A binder for this site on a bacterial methylated-DNA--protein-cysteine methyltransferase faced a mixed surface. Positively charged side chains, nonpolar groups and exposed backbone lay close together across helices and loops, and covering any polar group meant making up for the water it lost. Every structure, contact and outcome described here came from computational prediction, and none was measured in an experiment.

Target sequence: MKQRQEPEVFYYDYATPLGMLRIEENGRGLTAVSPVKPECALCHTGAESLSGNGNGADIARCRMDETPLIRRAAAQLQEYFAGKRKVFDLPLAPEGTPFQHRVWAVLRSIPYGQTLTYGEVAARAGNPKASRAVGMANNRNPLMIIVPCHRVIGAGGKLVGYACGLDKKEFLLNLERGHSELSGRLL

Starting minibinder, 63 residues: SNMSESELRAIMNKLIEGYREYRLLHEGTPTNPTESEFEEVALEFKDLLSEEDLQRLIDLYKQ

Predicted complex (target, then binder):
């Protein structure tokens, strides 16, 4: 007999400098870090469908529970916002297509305080001509900050995607730039 | 076997919606992809679809 048929998603919400963030996990790892009240239509909780199921919890399998993993993630995020953490050490279990996973892996390789363009990410993901597809995968990143989609910028250093996420993107980049001086001595 | 036309239309609509969101964030207006742009963004599903179904998906958009 193969056990439960529907894994549970656990979540808890935290006040942060970016507003209320929801952290979700599924027993294997983190599945989402996202704004609770999105400032634009692109900010979704870890919904089971990309067809726009709306805000909030999954259909019937989401439960508010501050699990040990969620608490650990929140603590690391707090350290990050305080400028004291540059690398996350958390198990991750985001859902996505193989292409999305390749893009997100490249994002995770971008060091704190550094950036890549969409074209550079596309090249590292194996197709230098797929910048638009990379932009779409970047927008669908379920684990904001931890998978650092904010470190991807437009050609010539331009911040793009400003409709709802530009202020958050600027905030995160400025935070990292302000604390990168502490590591500039190549210790 | 091959995916149904309704399944391919669901994938097509998902890609169009994602592209319109991309355009909104990058250009300020949500517009549909050109045929060439759709071929590019359909690469998201290259590993999930047979070559035949991927071509059917692209052809569906070009209608």
């Amino acid at each position: 007999m193969k056990q439960r048929q529907e894994p549970e998603v656990f979540y808890y919400d935290y006040a942060t400098p970016l507003g209320m963030l929801r952290i979700e996990e599924n027993g294997r790892g983190l599945t989402a870090v996202s704004p609770v009240k999105p400032e634009c239509a692109l900010c979704h909780t870890g919904a089971e469908s990309l067809s726009g199921n709306g805000n909030g919890a999954d259909i019937a399998r989401c439960r508010m529970d501050e699990t040990p993993l969620i608490r650990r993630a929140a603590a690391q995020l707090q350290e990050y916002f305080a400028g004291k953490r540059k690398v996350f050490d958390l198990p991750l279990a985001p859902e996505g297509t193989p292409f999305q996973h390749r893009v997100w892996a490249v994002l995770r390789s971008i060091p704190y305080g550094q950036t890549l363009t969409y074209g550079e990410v596309a090249a590292r993901a194996g197709n230098p001509k797929a910048s638009r597809a990379v932009g779409m995968a970047n927008n669908r990143n379920p684990l904001m900050i931890i998978v650092p989609c904010h470190r991807v910028i437009g050609a010539g250093g331009k911040l793009v995607g400003y409709a709802c996420g530009l202020d958050k993107k600027e905030f995160l980049l400025n935070l990292e730039r302000g604390h990168s001086e502490l590591s500039g001595r190549l210790l | 076997s091959n995916m149904s036309e309704s399944e391919l239309r669901a994938i097509m609509n998902k890609l169009i919606e994602g592209y319109r969101e991309y355009r909104l964030l990058h250009e300020g207006t949500p517009t549909n992809p050109t045929e060439s742009e759709f071929e590019e963004v359909a690469l998201e599903f290259k590993d999930l679809l047979s070559e035949e179904d991927l071509q059917r998906l692209i052809d569906l958009y070009k209608q």

Each mutant carried one swap and was compared with the incumbent, the best design up to that point.

## Mutant 1: L48W

Leu48, in the binder's second helix, rested against the target's Thr97 and Pro98. Placing L48W in this part of the interface was predicted to disfavor binding. Tryptophan touched the same two residues, so the contacts did not explain the loss, though a rigid ring may have fitted there less comfortably than leucine.

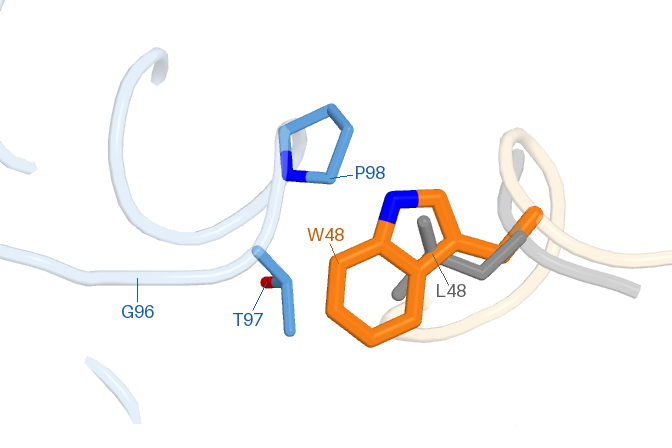
L48W beside target Gly96, Thr97 and Pro98, with the old side chain in gray, the new one in orange and the target's residues in blue. Each close-up shows one of several predicted models, with close polar atoms joined by dashes; the text follows the consensus of the predictions, so the two can differ.

## Mutant 2: D47V

Asp47, also in the binder's second helix, touched target Pro98 and formed a salt bridge with target Arg102. With D47V applied, predicted binding was sharply reduced. The mutant could not be placed reliably on the target. Valine has no charge to offer an arginine, so loss of the salt bridge was a likely cause.

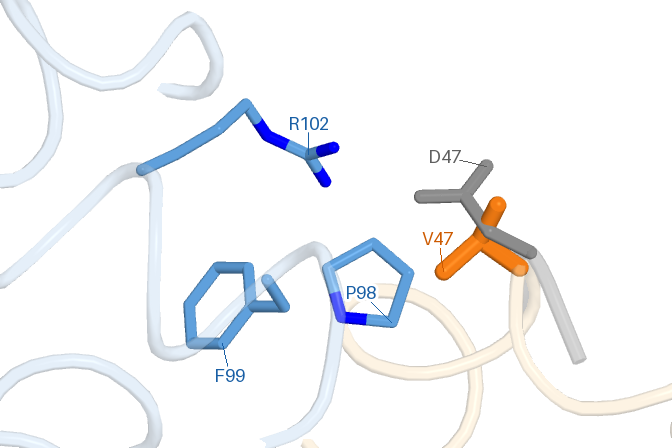
D47V laid onto the earlier design's pose, near target Pro98, Phe99 and Arg102.

## Mutant 3: Y19V

Tyr19, in the binder's first helix, lay against target Met136. For Y19V, the predicted outcome was a large loss of affinity. No dependable binding arrangement emerged. Aromatic rings associate well with methionine, and valine was probably too short to take over that role, besides being a poor helix former.

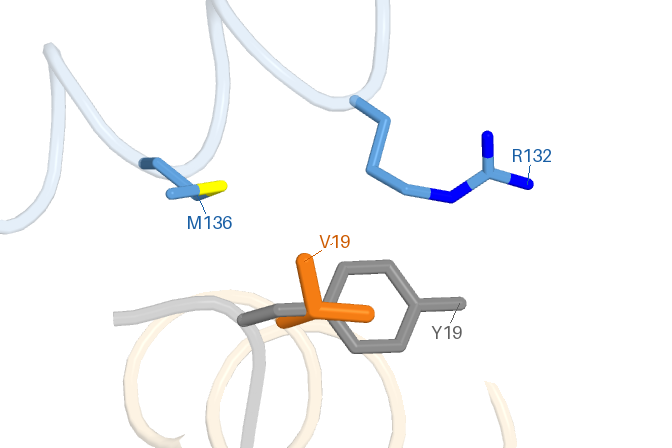
Y19V with target Arg132 and Met136.

## Mutant 4: D47E

This swap added one methylene to binder Asp47, the partner of target Pro98 and Arg102. When placed in the incumbent, D47E shifted predicted binding favorably, and it was carried forward. Glu47 kept both the proline contact and the salt bridge. With the partners unchanged the reason was uncertain, but the longer side chain may have met the arginine more easily, and glutamate generally suits a helix better than aspartate.

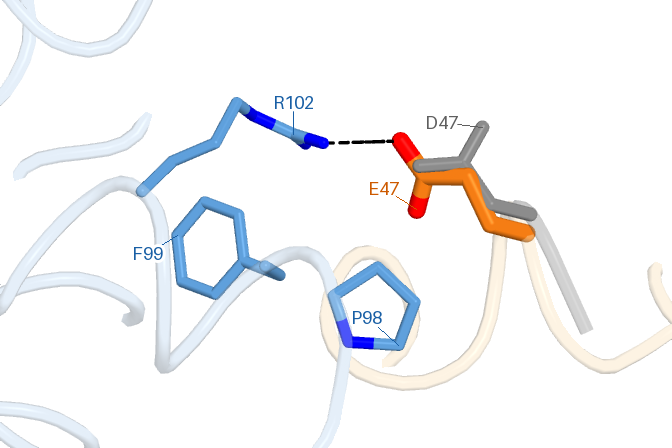
D47E with target Pro98, Phe99 and Arg102.

## Mutant 5: E44I

In the incumbent's second helix, Glu44 touched target Thr97 and hydrogen-bonded to target Gln100. For modelled binding, E44I was highly beneficial, and this mutant became the incumbent. Ile44 nestled among the target's Phe99, Gln100, Ala133 and Met136, while its backbone hydrogen-bonded to Thr97. This largely nonpolar patch presumably suited a hydrocarbon side chain better than a carboxylate, which is costly to remove from water.

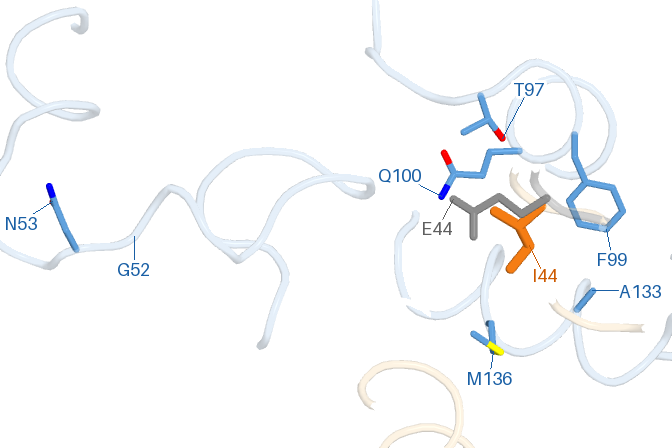
E44I among target residues including Thr97, Phe99, Gln100, Ala133 and Met136.

## Mutant 6: Y22M

Tyr22, in the binder's first helix, lay across target Arg132, Gly135 and Met136. Y22M was computed to disfavor binding. Methionine reached the same three residues, but nearby binder Leu25 lost both its packing against target Gly161 and their backbone hydrogen bond. The tyrosine ring may have helped hold this end of the helix in position against the target loop.

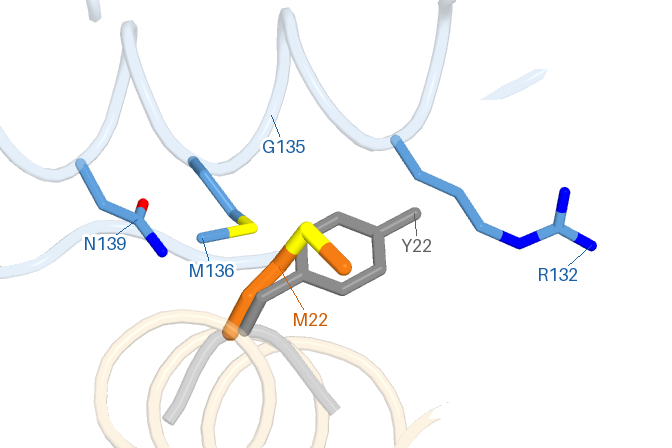
Y22M with target Arg132, Gly135, Met136 and Asn139.

## Mutant 7: E37W

Glu37, in the binder's second helix, leaned on target Arg132 and formed a salt bridge with it. With E37W in place, binding was expected to be much weaker. The modelled complex was too uncertain for its contacts to be read. Tryptophan can stack on arginine, but here that apparently could not replace the charge pair.

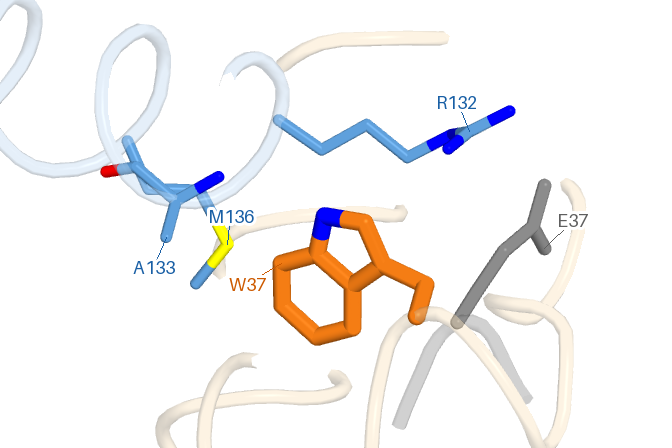
E37W superimposed on the earlier design's pose, beside target Arg132, Ala133 and Met136.

## Mutant 8: F45Y

Phe45, in the binder's second helix, touched target Thr97 in the incumbent. The prediction for F45Y was a gain of affinity, and the swap joined D47E and E44I. Tyr45 still touched Thr97 and showed no new hydrogen bond to the target, leaving the gain unexplained by contacts. Its hydroxyl may have made the ring better suited to a partly exposed position.

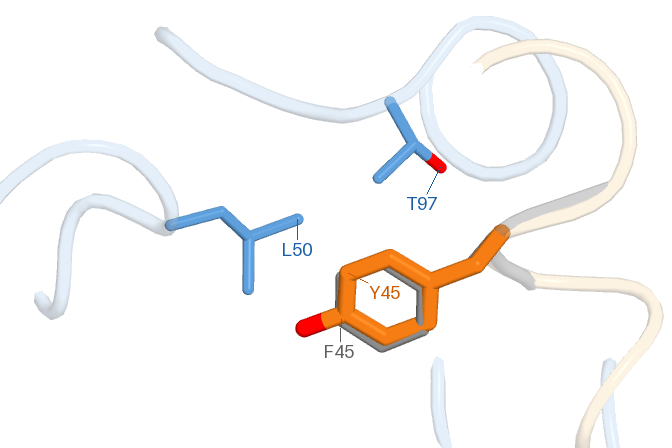
F45Y with target Leu50 and Thr97.

## Mutant 9: E37V

Here a small, branched side chain replaced binder Glu37, which paired with target Arg132. Introduced into the incumbent, E37V shifted predicted binding strongly for the worse. Val37 made no consistent contact with the target, and the binder sat in a different position. Since a large and a small neutral replacement both fared badly, the missing negative charge was the likeliest common cause.

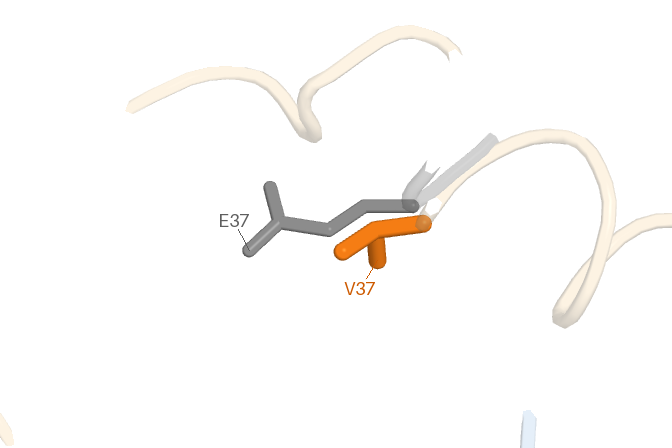
E37V with the old binder laid onto the new pose and no target residue near enough to be drawn.

## Mutant 10: E40S

Glu40, in the binder's second helix, touched target Ala130 and Arg132, formed a salt bridge with that arginine, and hydrogen-bonded to the target backbone at Ser131, Arg132 and Ala133. For predicted binding, E40S was harmful. Serine only grazed target Lys129 and Ala133, although binder Glu21 gained a contact with target Leu42. Glutamate probably satisfied backbone NH groups and the positive charge together, which the short, neutral serine could not do.

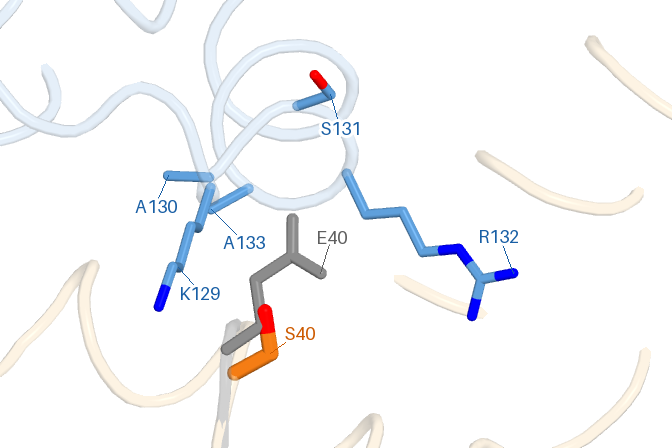
E40S beside the target stretch from Lys129 to Ala133.

## Mutant 11: Y22I

Isoleucine replaced the ring of binder Tyr22, which covered target Arg132, Gly135 and Met136. At this position, Y22I disfavored binding in the prediction. Ile22 kept Gly135 and Met136 but traded Arg132 for target Asn139, to which binder Glu21 also gained a hydrogen bond. Binder Leu25, however, lost its hydrogen bond to target Gly161 and its packing against Gly161 and Ala163. As with methionine, the cost seemed to lie partly in a looser hold on that loop.

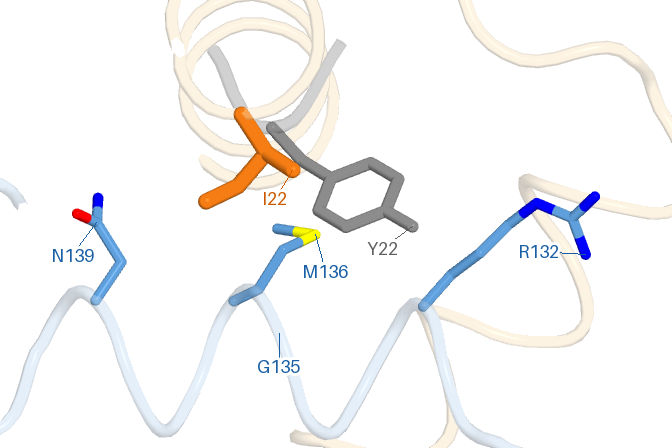
Y22I with target Arg132, Gly135, Met136 and Asn139.

## Mutant 12: E40M

This swap put an uncharged side chain of similar length in place of binder Glu40, which engaged target Arg132 and the backbone around it. With E40M applied, computed binding fell steeply. No trustworthy placement of the binder was found. Length alone apparently did not suffice, and methionine may have screened polar target groups from water without supplying good hydrogen bonds in return.

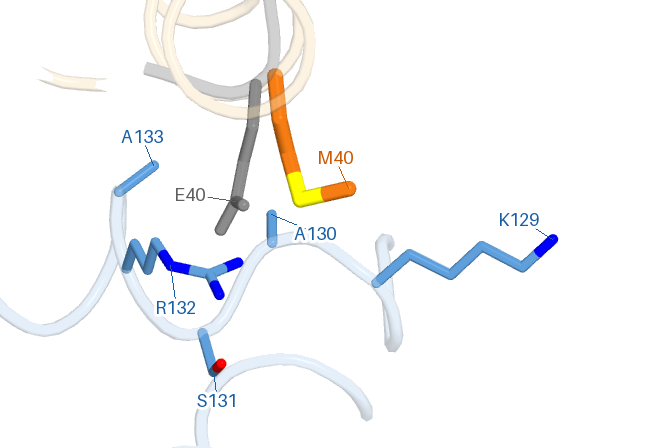
E40M laid onto the earlier design's pose, alongside target Lys129 through Ala133.

## Mutant 13: E40V

Valine was next to replace binder Glu40, with its salt bridge to target Arg132 and its hydrogen bonds to the neighboring backbone. The predicted outcome for E40V was a loss of affinity. Val40 touched only target Ala130. Binder Val41 lost contact with target Arg132, and binder Arg23 now lay close to that same positive charge. All three replacements pointed to a need for the carboxylate, with the shorter ones perhaps easier to accommodate than methionine.

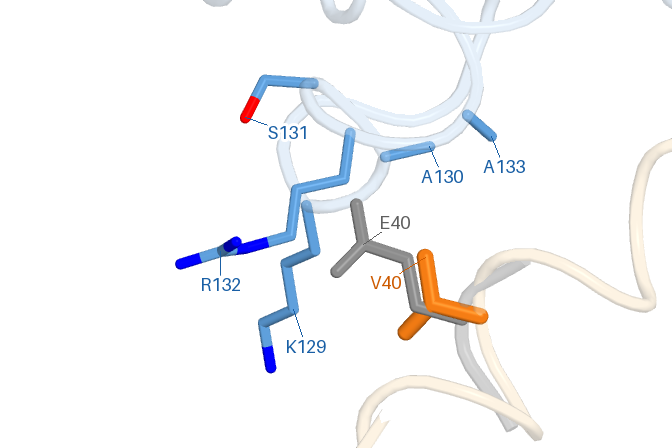
E40V with target Lys129, Ala130, Ser131, Arg132 and Ala133.

## Mutant 14: H26F

His26, in the binder's first helix, sat against target Tyr118, Val160 and Gly161. When made in the incumbent, H26F moved predicted binding in an unfavorable direction. Phenylalanine kept all three neighbors, but the backbone hydrogen bond between binder Leu25 and target Gly161 disappeared. The somewhat larger, less polar ring may have nudged the two backbones out of alignment.

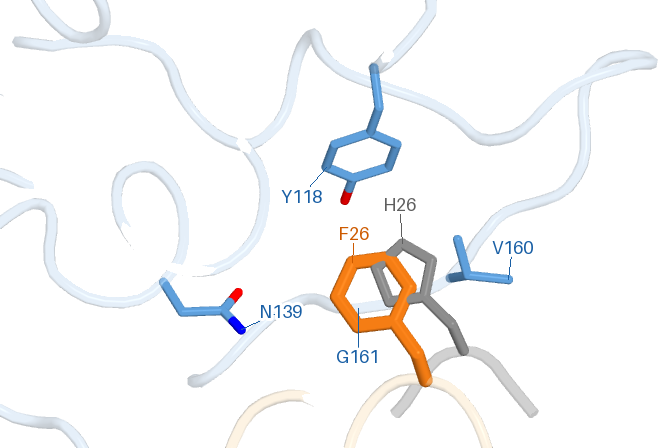
H26F with target Tyr118, Asn139, Val160 and Gly161.

## Mutant 15: Y22N

A small amide replaced binder Tyr22 over target Arg132, Gly135 and Met136. For modelled binding, Y22N was very harmful. Asn22 retained only Met136 of those partners and added a hydrogen bond to target Asn139. Binder Leu25 no longer packed against target Gly161, and binder Glu40 lost its hydrogen bond to the backbone of target Ala133. Asparagine probably fared worse than methionine or isoleucine because it gave up nonpolar bulk as well as the ring.

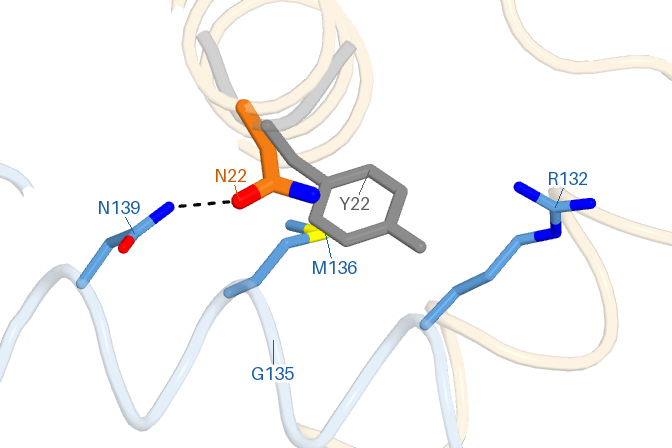
Y22N with target Arg132, Gly135, Met136 and Asn139.

## Mutant 16: L48F

Phenylalanine replaced binder Leu48, which still rested on target Thr97 and Pro98. L48F was predicted to disfavor binding strongly. Phe48 left both residues and touched target Leu50 instead. The larger tryptophan had cost less, albeit in an earlier incumbent, so shape probably mattered here more than size alone.

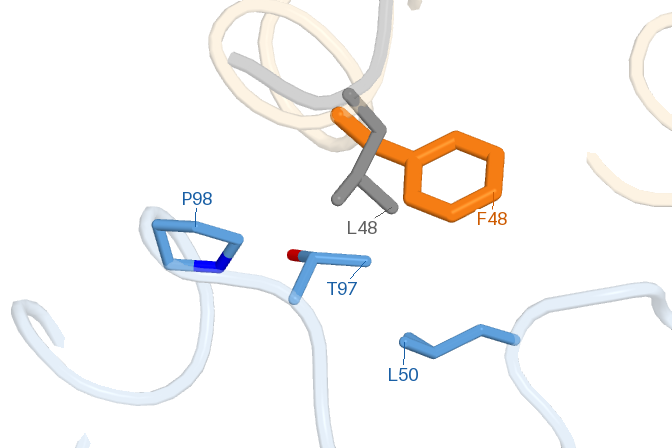
L48F with target Leu50, Thr97 and Pro98.

## The final design

The best design overall was mutant 8, which carried D47E, E44I and F45Y. It ranked far above the start in predicted binding, and its interface was modelled with confidence.

Final sequence: SNMSESELRAIMNKLIEGYREYRLLHEGTPTNPTESEFEEVALIYKELLSEEDLQRLIDLYKQ

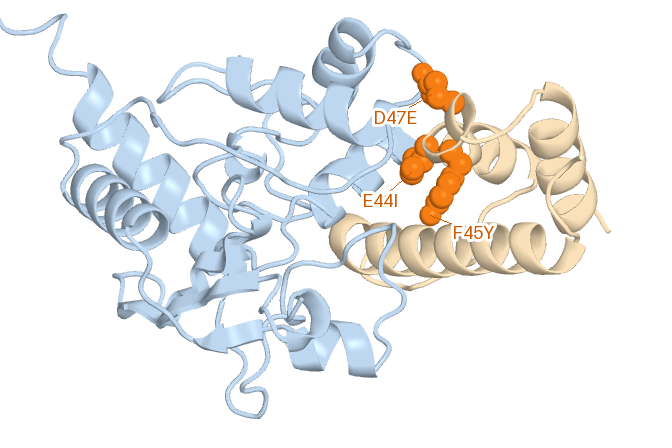
The whole final complex, with the target in pale blue, the binder in pale orange and the side chains that differ from the start as orange spheres.

## What this target wanted from a binder

On the binder's second helix, the predictions favored acidic side chains facing the target's arginines. Glu37 and Glu40 both paired with target Arg132, and Glu40 also held the surrounding backbone. Opposite target Arg102, glutamate did better than aspartate at binder position 47. Between these charge pairs, position 44 favored nonpolar isoleucine against target Phe99, Ala133 and Met136. Near target Thr97, tyrosine was preferred at binder position 45 and leucine at 48.

On the first helix, the predictions favored the rings of Tyr19 and Tyr22 around target Met136, and histidine at position 26. Every swap at 22 or 26 disturbed the way binder Leu25 met target Gly161, which suggested that this contact was worth protecting. Leu25 itself, binder Val41 and binder Glu21, which paired with target Arg140, were never varied, so their preferences remained untested.

The changes to avoid, according to the predictions, were removing the negative charge at binder positions 37, 40 or 47, replacing the tyrosines at 19 or 22 with smaller nonaromatic side chains, and putting phenylalanine at 26 or a bulky aromatic ring at 48.